# Fitting a two-helix minibinder to a Pseudomonas protein

The surface to be covered is a mostly helical face of a DUF4142 domain-containing protein from Pseudomonas aeruginosa. It mixes leucines and phenylalanines with glutamines and charged residues, and loops line its edges. The binder has 64 residues and forms two helices.

Target: MEAAEQAMRRSENKAVQLYAKRVLTEQQEFDHQLRALAGEKALALPSPRQTERQAAAPGGFDERGFLDAQIRQQDRLVARFEGIARDSADPDLRRFADEWLARFYHHRELADQLRSGRAD

Starting binder: MSKKKPLSKKDKKMLLDILEPFIDVYAENYELFRKYGGGPDSSKIASIIKFFRELARILLEELD

All structures and binding changes here come from computation, with nothing measured at the bench. Mutations are always in the binder, and each variant is built on and compared with the working design, the best so far.

## 1. V25Y+P40E+L55F

Problem: What does V25Y+P40E+L55F, which puts an aromatic ring on each helix, do to the starting design?

Solution: The variant is expected to be a stronger binder and becomes the working design. Val25 touched only the target's Gln73, whereas tyrosine also reaches Val23, Gln70 and Leu77 and hydrogen-bonds to Gln74 and His107. Phe55 extends from the target's Leu34 to Leu43, Leu45 and Pro46, while position 40 lets go of Leu24. Both rings plausibly fill spare room, though neither is tested alone.

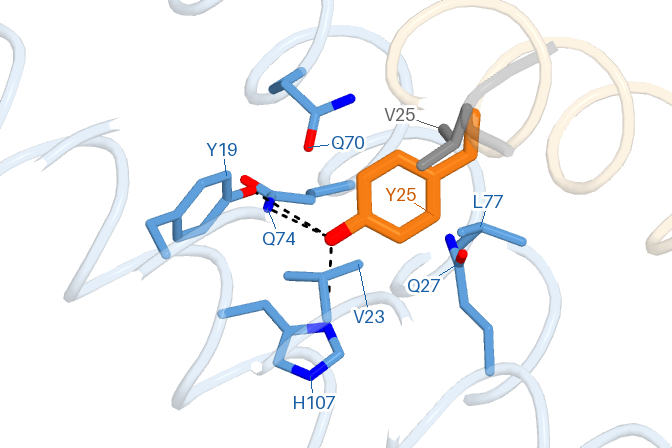
V25Y beside the target's Gln70, Gln74, Leu77 and His107, with the old side chain gray, the new one orange and target residues blue. In every panel, a dashed line is a polar contact in that particular model; only those that persist from model to model count as bonds in the text.

## 2. L7P+E28P

Problem: How does the binder take the prolines of L7P+E28P, in the opening loop and helix 1?

Solution: They are predicted to be harmful. Position 7 trades the target's Asp90 for Leu43, and position 28 loses the target's Ala69. Proline lacks a backbone amide hydrogen, so it may also strain helix 1.

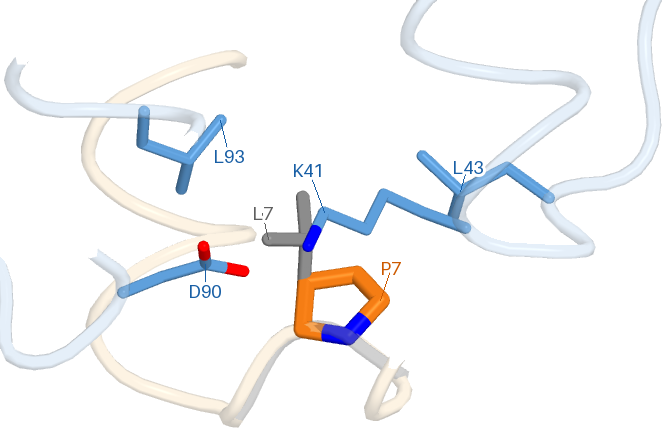
L7P with the target's Lys41, Leu43 and Asp90.

## 3. K4L+L7F+L59F+E62R

Problem: What happens when K4L+L7F+L59F+E62R alters both ends of the chain?

Solution: A much weaker binder is expected. Leu4 and Phe7 touch more of the target around Lys41, and Phe59 keeps the target's Leu43, but Arg62 finds no steady partner. The binder's Lys12 and Phe55 also lose contacts, so bulkier ends may unsettle the fit nearby.

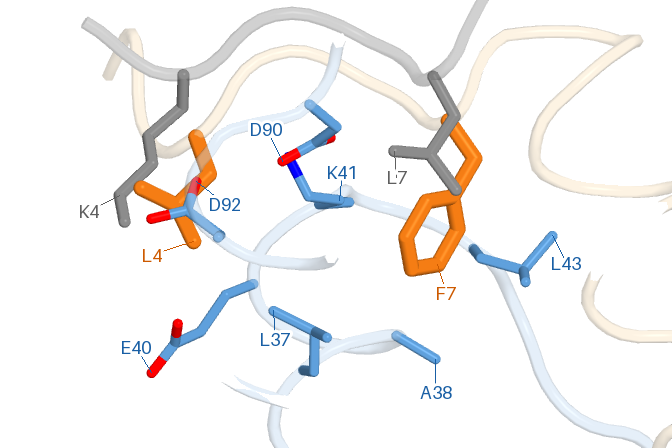
L7F and K4L near the target's Leu37, Glu40, Lys41 and Leu43.

## 4. M14I+Y36D+I45W+F55K

Problem: Can the binder accommodate M14I+Y36D+I45W+F55K, which charges two aromatic positions?

Solution: The set is predicted to be very harmful. No reliable pose emerges, so the new contacts are unknown. Lys55 would bring charge to the target's nonpolar Leu34, Leu43 and Leu45, a plausible cost, but the other mutations also replace interface residues.

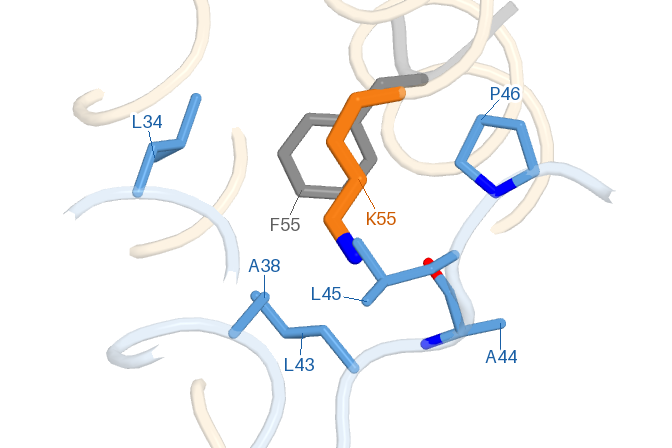
F55K laid onto the earlier pose, beside the target's Leu34, Leu43, Leu45 and Pro46.

## 5. K5R+D11G+K35N

Problem: Does it matter when K5R+D11G+K35N replaces three charged residues?

Solution: The change is predicted to be harmless, without improving the working design. Gly11 gives up a hydrogen bond to the target's Ser88 and Asn35 leaves its Phe61, while Arg5 forms a salt bridge with its Asp92. Gains and losses may cancel.

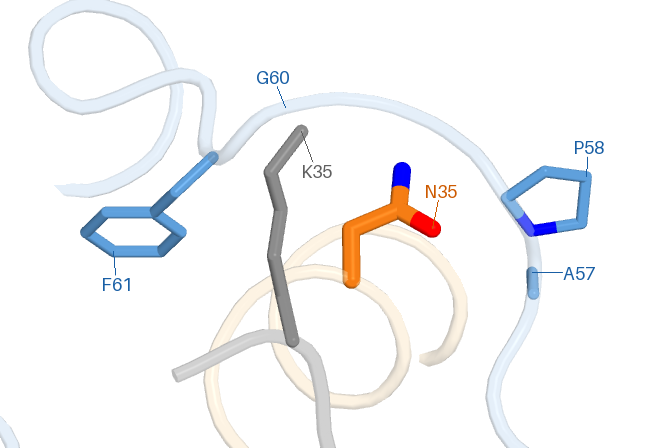
K35N near the target's Pro58, Gly60 and Phe61.

## 6. I18Y+E31A+S43M+K50A

Problem: What comes of I18Y+E31A+S43M+K50A, spread over both helices?

Solution: This variant is expected to be a far weaker binder. Ile18 rested on the target's Phe81, and tyrosine adds Phe30, Arg80 and Ile84. The other positions touch little before or after. The contacts do not explain the drop, though a polar hydroxyl may suit that largely nonpolar patch poorly.

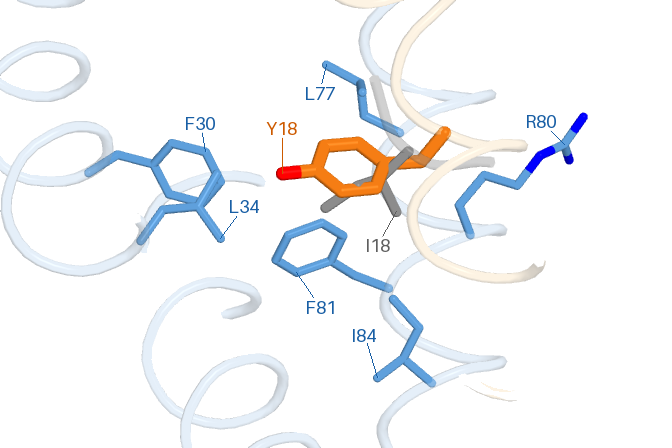
I18Y among the target's Phe30, Arg80, Phe81 and Ile84.

## 7. F22L+Y36N+K50D+F51W

Problem: In F22L+Y36N+K50D+F51W, two rings go, one grows and a charge flips; what is the net effect?

Solution: The combination is predicted to be helpful and is carried forward. Trp51 keeps the target's Arg35, Leu45 and Pro46 and adds Leu34, while Asp50 hydrogen-bonds to the target's Thr51, where lysine had no steady partner. These gains may outweigh Leu22 losing the target's Phe81 and Phe104, and Asn36 losing its Phe61.

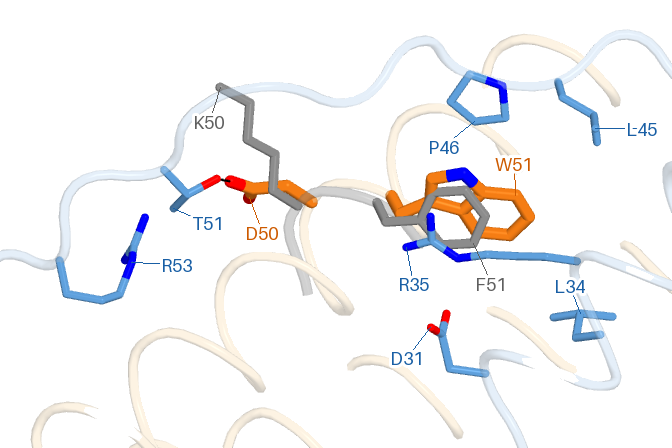
F51W and K50D with the target's Leu34, Arg35, Pro46 and Thr51.

## 8. K10R+L59K+E62R

Problem: How does the extra positive charge of K10R+L59K+E62R fare?

Solution: It is predicted to be severely harmful. The old residues only grazed the target, at Asp87, Leu43 and Ala44, and the new ones make no steady contact. The binder's Tyr26 and Asn29 lose hydrogen bonds to the target's Gln27, suggesting a wider shift in the pose.

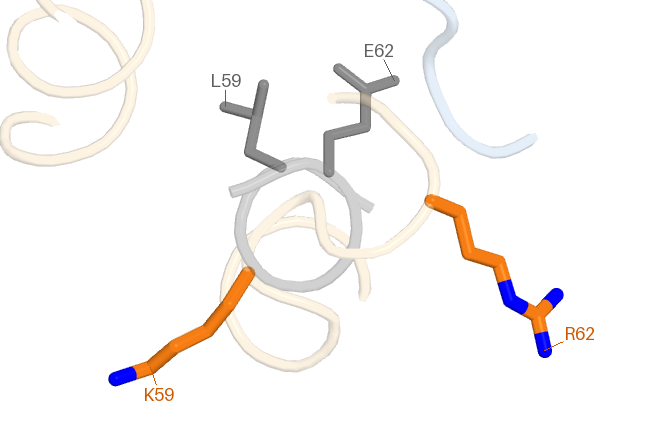
E62R and L59K, with the old binder laid onto the new pose and no target residue close enough to draw.

## 9. K5N+P21V

Problem: What follows when K5N+P21V changes the opening loop and takes a proline out of helix 1?

Solution: A stronger binder is expected, and both mutations join the working design. Val21 keeps the target's Arg76 and Leu77 and adds Arg80, and it may make the helix more regular. Position 5, previously barely engaged, makes a backbone hydrogen bond to the target's Lys41. Either mutation could be responsible.

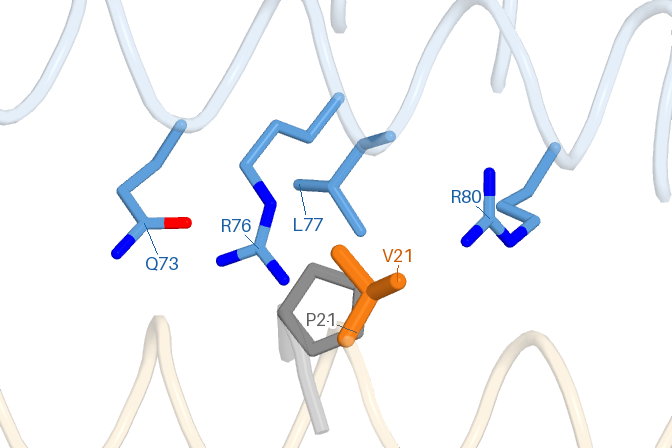
P21V against the target's Arg76, Leu77 and Arg80.

## 10. F52Y+E62V

Problem: Is helix 2 better off with F52Y+E62V?

Solution: The pair is predicted to be harmful. Tyr52 hydrogen-bonds to the target's Gln27 and Asp31 but gives up phenylalanine's packing on Phe30 and Leu34. Val62 loses a faint contact with the target's Leu43 and Ala44. The new polar bonds may not repay the lost nonpolar burial.

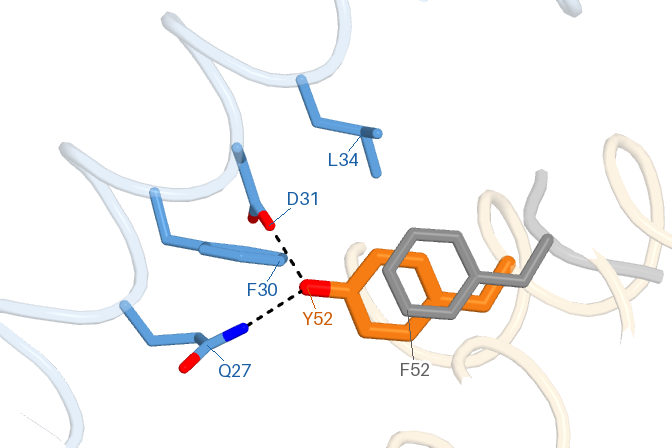
F52Y with the target's Gln27, Phe30, Asp31 and Leu34.

## 11. V21T+D24W+R34A

Problem: Where does V21T+D24W+R34A, all in helix 1, leave the binder?

Solution: It is expected to be a much weaker binder. Trp24 lies against the target's Gln73 but forfeits aspartate's salt bridge with Arg76. The more polar Thr21 loses the target's Arg80, and position 34 stays peripheral. The binder's Glu28 also loses its bridge to the target's Arg72, so poorer charge pairing is a likely contributor.

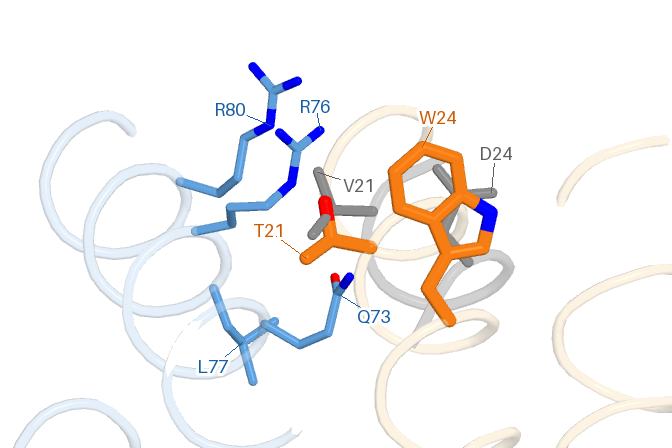
V21T and D24W beside the target's Gln73, Arg76 and Arg80.

## 12. E28D+K35P+N36S+I45H

Problem: What does E28D+K35P+N36S+I45H do around the turn and its flanking helices?

Solution: The prediction is that it is very harmful. Asp28, shorter than glutamate, loses the salt bridge to the target's Arg72 and the hydrogen bond to Gln73. Pro35 and Ser36 hold no steady contact with the target's loop around Phe61. His45 adds hydrogen bonds at the target's Leu24 and Gln27, apparently too little to compensate.

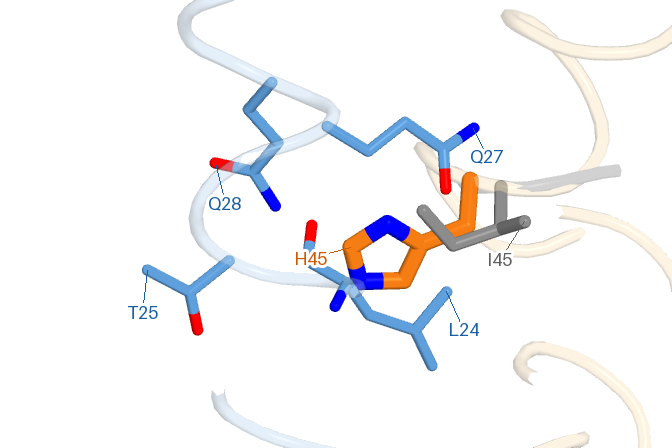
I45H near the target's Leu24, Gln27 and Gln28, with the old binder laid onto the new pose.

## 13. L7F+Y25K+N29D+S47D

Problem: How does L7F+Y25K+N29D+S47D, which introduces three charges, compare?

Solution: It is expected to be a weaker binder. Lys25 still reaches the target's Gln70, Gln73 and Leu77, but loses tyrosine's hydrogen bond to Gln74 and its broad ring. Asp29 keeps asparagine's hydrogen bonds, Asp47 adds one at the target's Thr51, and Phe7 trades the target's Asp90 for Ala38. Losing the ring is one plausible cause.

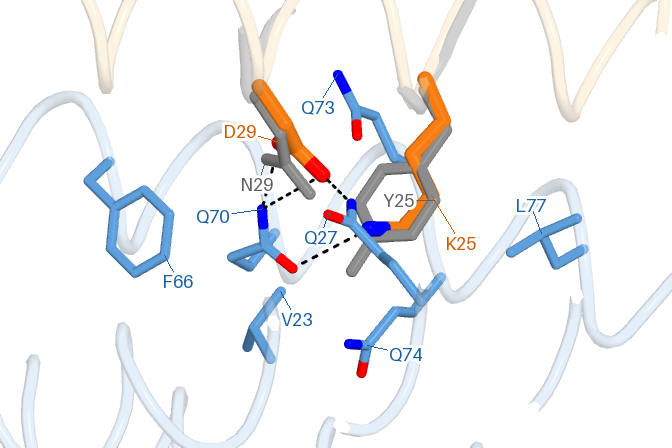
Y25K and N29D with the target's Gln27, Gln70, Gln74 and Leu77.

## 14. K4R+N5A+M14K+V21I

Problem: What is the effect of K4R+N5A+M14K+V21I, in the opening loop and helix 1?

Solution: These mutations are predicted to be harmless but no better, and are not kept. Ile21 covers the same target residues as valine, and Arg4 stays marginal. Ala5 retains the bond to the target's Lys41, which needs only the binder's backbone. Lys14 keeps the target's Ile84 while losing Asp87 and Ser88.

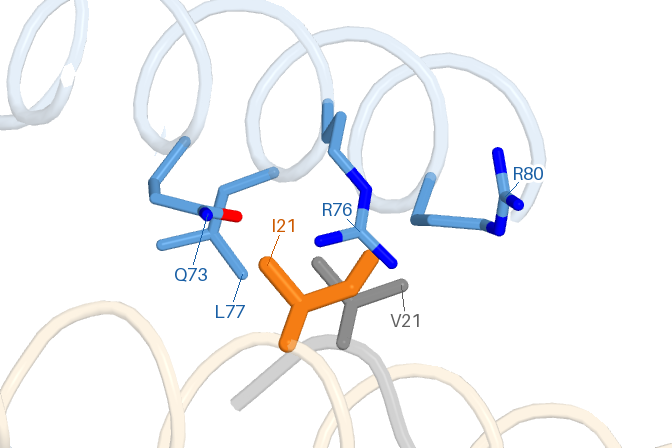
V21I against the target's Arg76, Leu77 and Arg80.

## 15. L32Y+S47D

Problem: What do the ring and acid of L32Y+S47D bring?

Solution: The variant is expected to be about as strong a binder as the working design, which stays. Leu32 touched the target's Phe66, and tyrosine adds Val16, Ala20, Phe61 and a hydrogen bond to the Gln17 backbone. Asp47 bonds to the target's Thr51. Hydrogen bonds lost by the binder's Asn5 and Tyr25 may offset these gains.

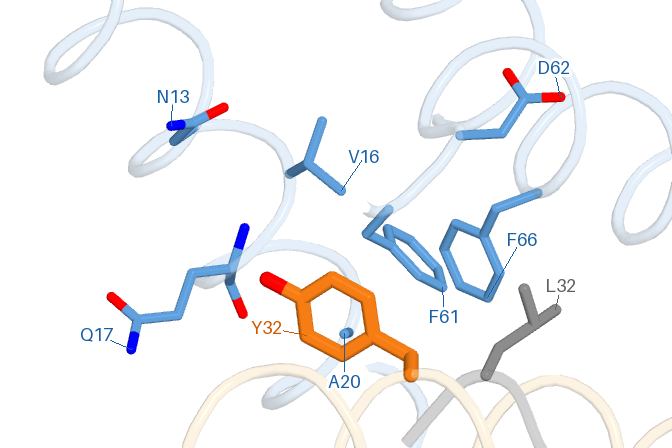
L32Y among the target's Val16, Gln17, Ala20, Phe61 and Phe66.

## 16. L15F+Y30F+L32I+R34E

Problem: How does helix 1 respond to L15F+Y30F+L32I+R34E?

Solution: A far weaker binder is expected. Phe15 gains packing on the target's Leu34, Leu43 and Leu93, and Ile32 adds its Phe61. Phe30 loses tyrosine's hydrogen bond to the target's Gln54, and Glu34 only skims the same loop. Crowding at position 15 or the missing hydroxyl may matter, but the contacts leave the size of the drop unexplained.

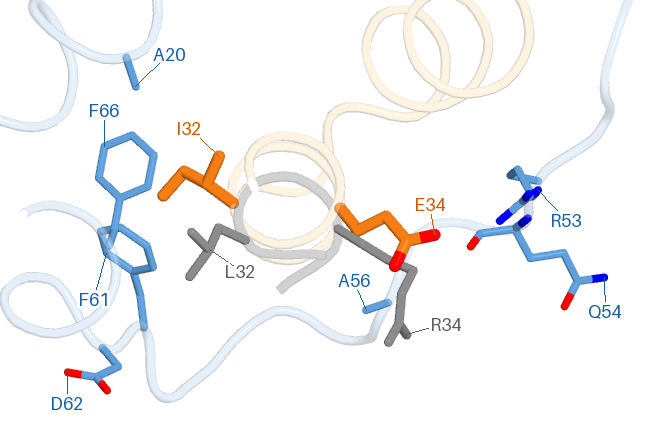
L32I and R34E near the target's Arg53, Gln54, Phe61 and Phe66.

## 17. Y26F+L32Y+D41E+I58N

Problem: What happens when L32Y returns in Y26F+L32Y+D41E+I58N?

Solution: The set is predicted to be helpful and is kept. Tyr32 makes the same contacts as in variant 15. Asn58 trades packing on the target's Leu45 and Pro46 for a hydrogen bond to the Ala44 backbone. Phe26 stays on the target's Gln27 without its former hydrogen bond, and Glu41 stays on the target's Leu24. Since L32Y with S47D gave no predicted gain, tyrosine alone cannot be credited.

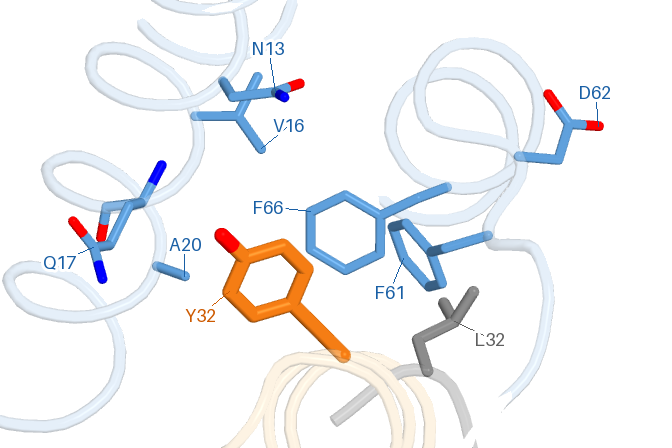
L32Y with the target's Val16, Gln17, Ala20, Phe61 and Phe66.

## What the target wants

Variant 17 is the best overall and is expected to be a much stronger binder than the start. It carries the mutations of variants 1, 7, 9 and 17.

Final binder: MSKKNPLSKKDKKMLLDILEVLIDYFAENYEYFRKNGGGEESSKIASIIDWFREFARNLLEELD

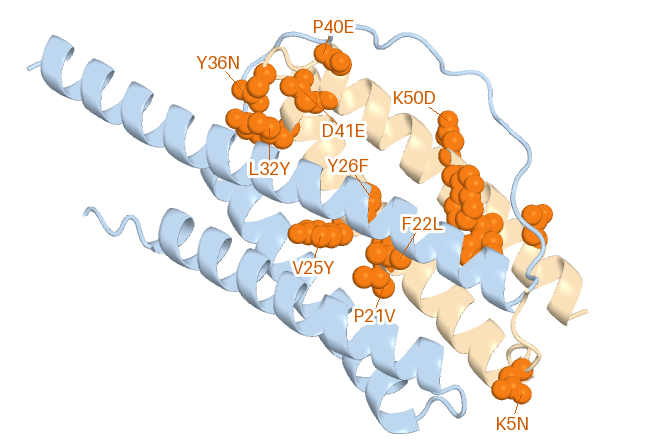
The final complex, with the target pale blue, the binder pale orange and side chains that differ from the start as orange spheres.

Because mutations came in groups, preferences at single positions are inferences. On binder helix 1, the predictions favor tyrosine at 25, whose ring lies on the target's Leu77 while its hydroxyl can reach Gln74 and His107. They favor aliphatic residues at 18, 21 and 22, against the target's Phe81, Leu77 and Phe30, and aspartate at 24, facing its Arg76. Tyrosine at 32 fits beside the target's Phe61 and Phe66.

On helix 2, they favor the aromatic cluster of Trp51, Phe52 and Phe55 over the target's Phe30, Leu34, Leu43 and Pro46, with asparagine at 58 bonding to the target's backbone.

They disfavor variants that put charge at binder positions 25, 55 or 59, add a hydroxyl at 18, 21 or 52, or replace Leu7, Asp24 or Glu28, or put arginine or valine at 62. Positions 4 and 5 look tolerant of some change. Above all, the predictions favor side chains suited to their patch, since extra contacts alone often accompany a loss.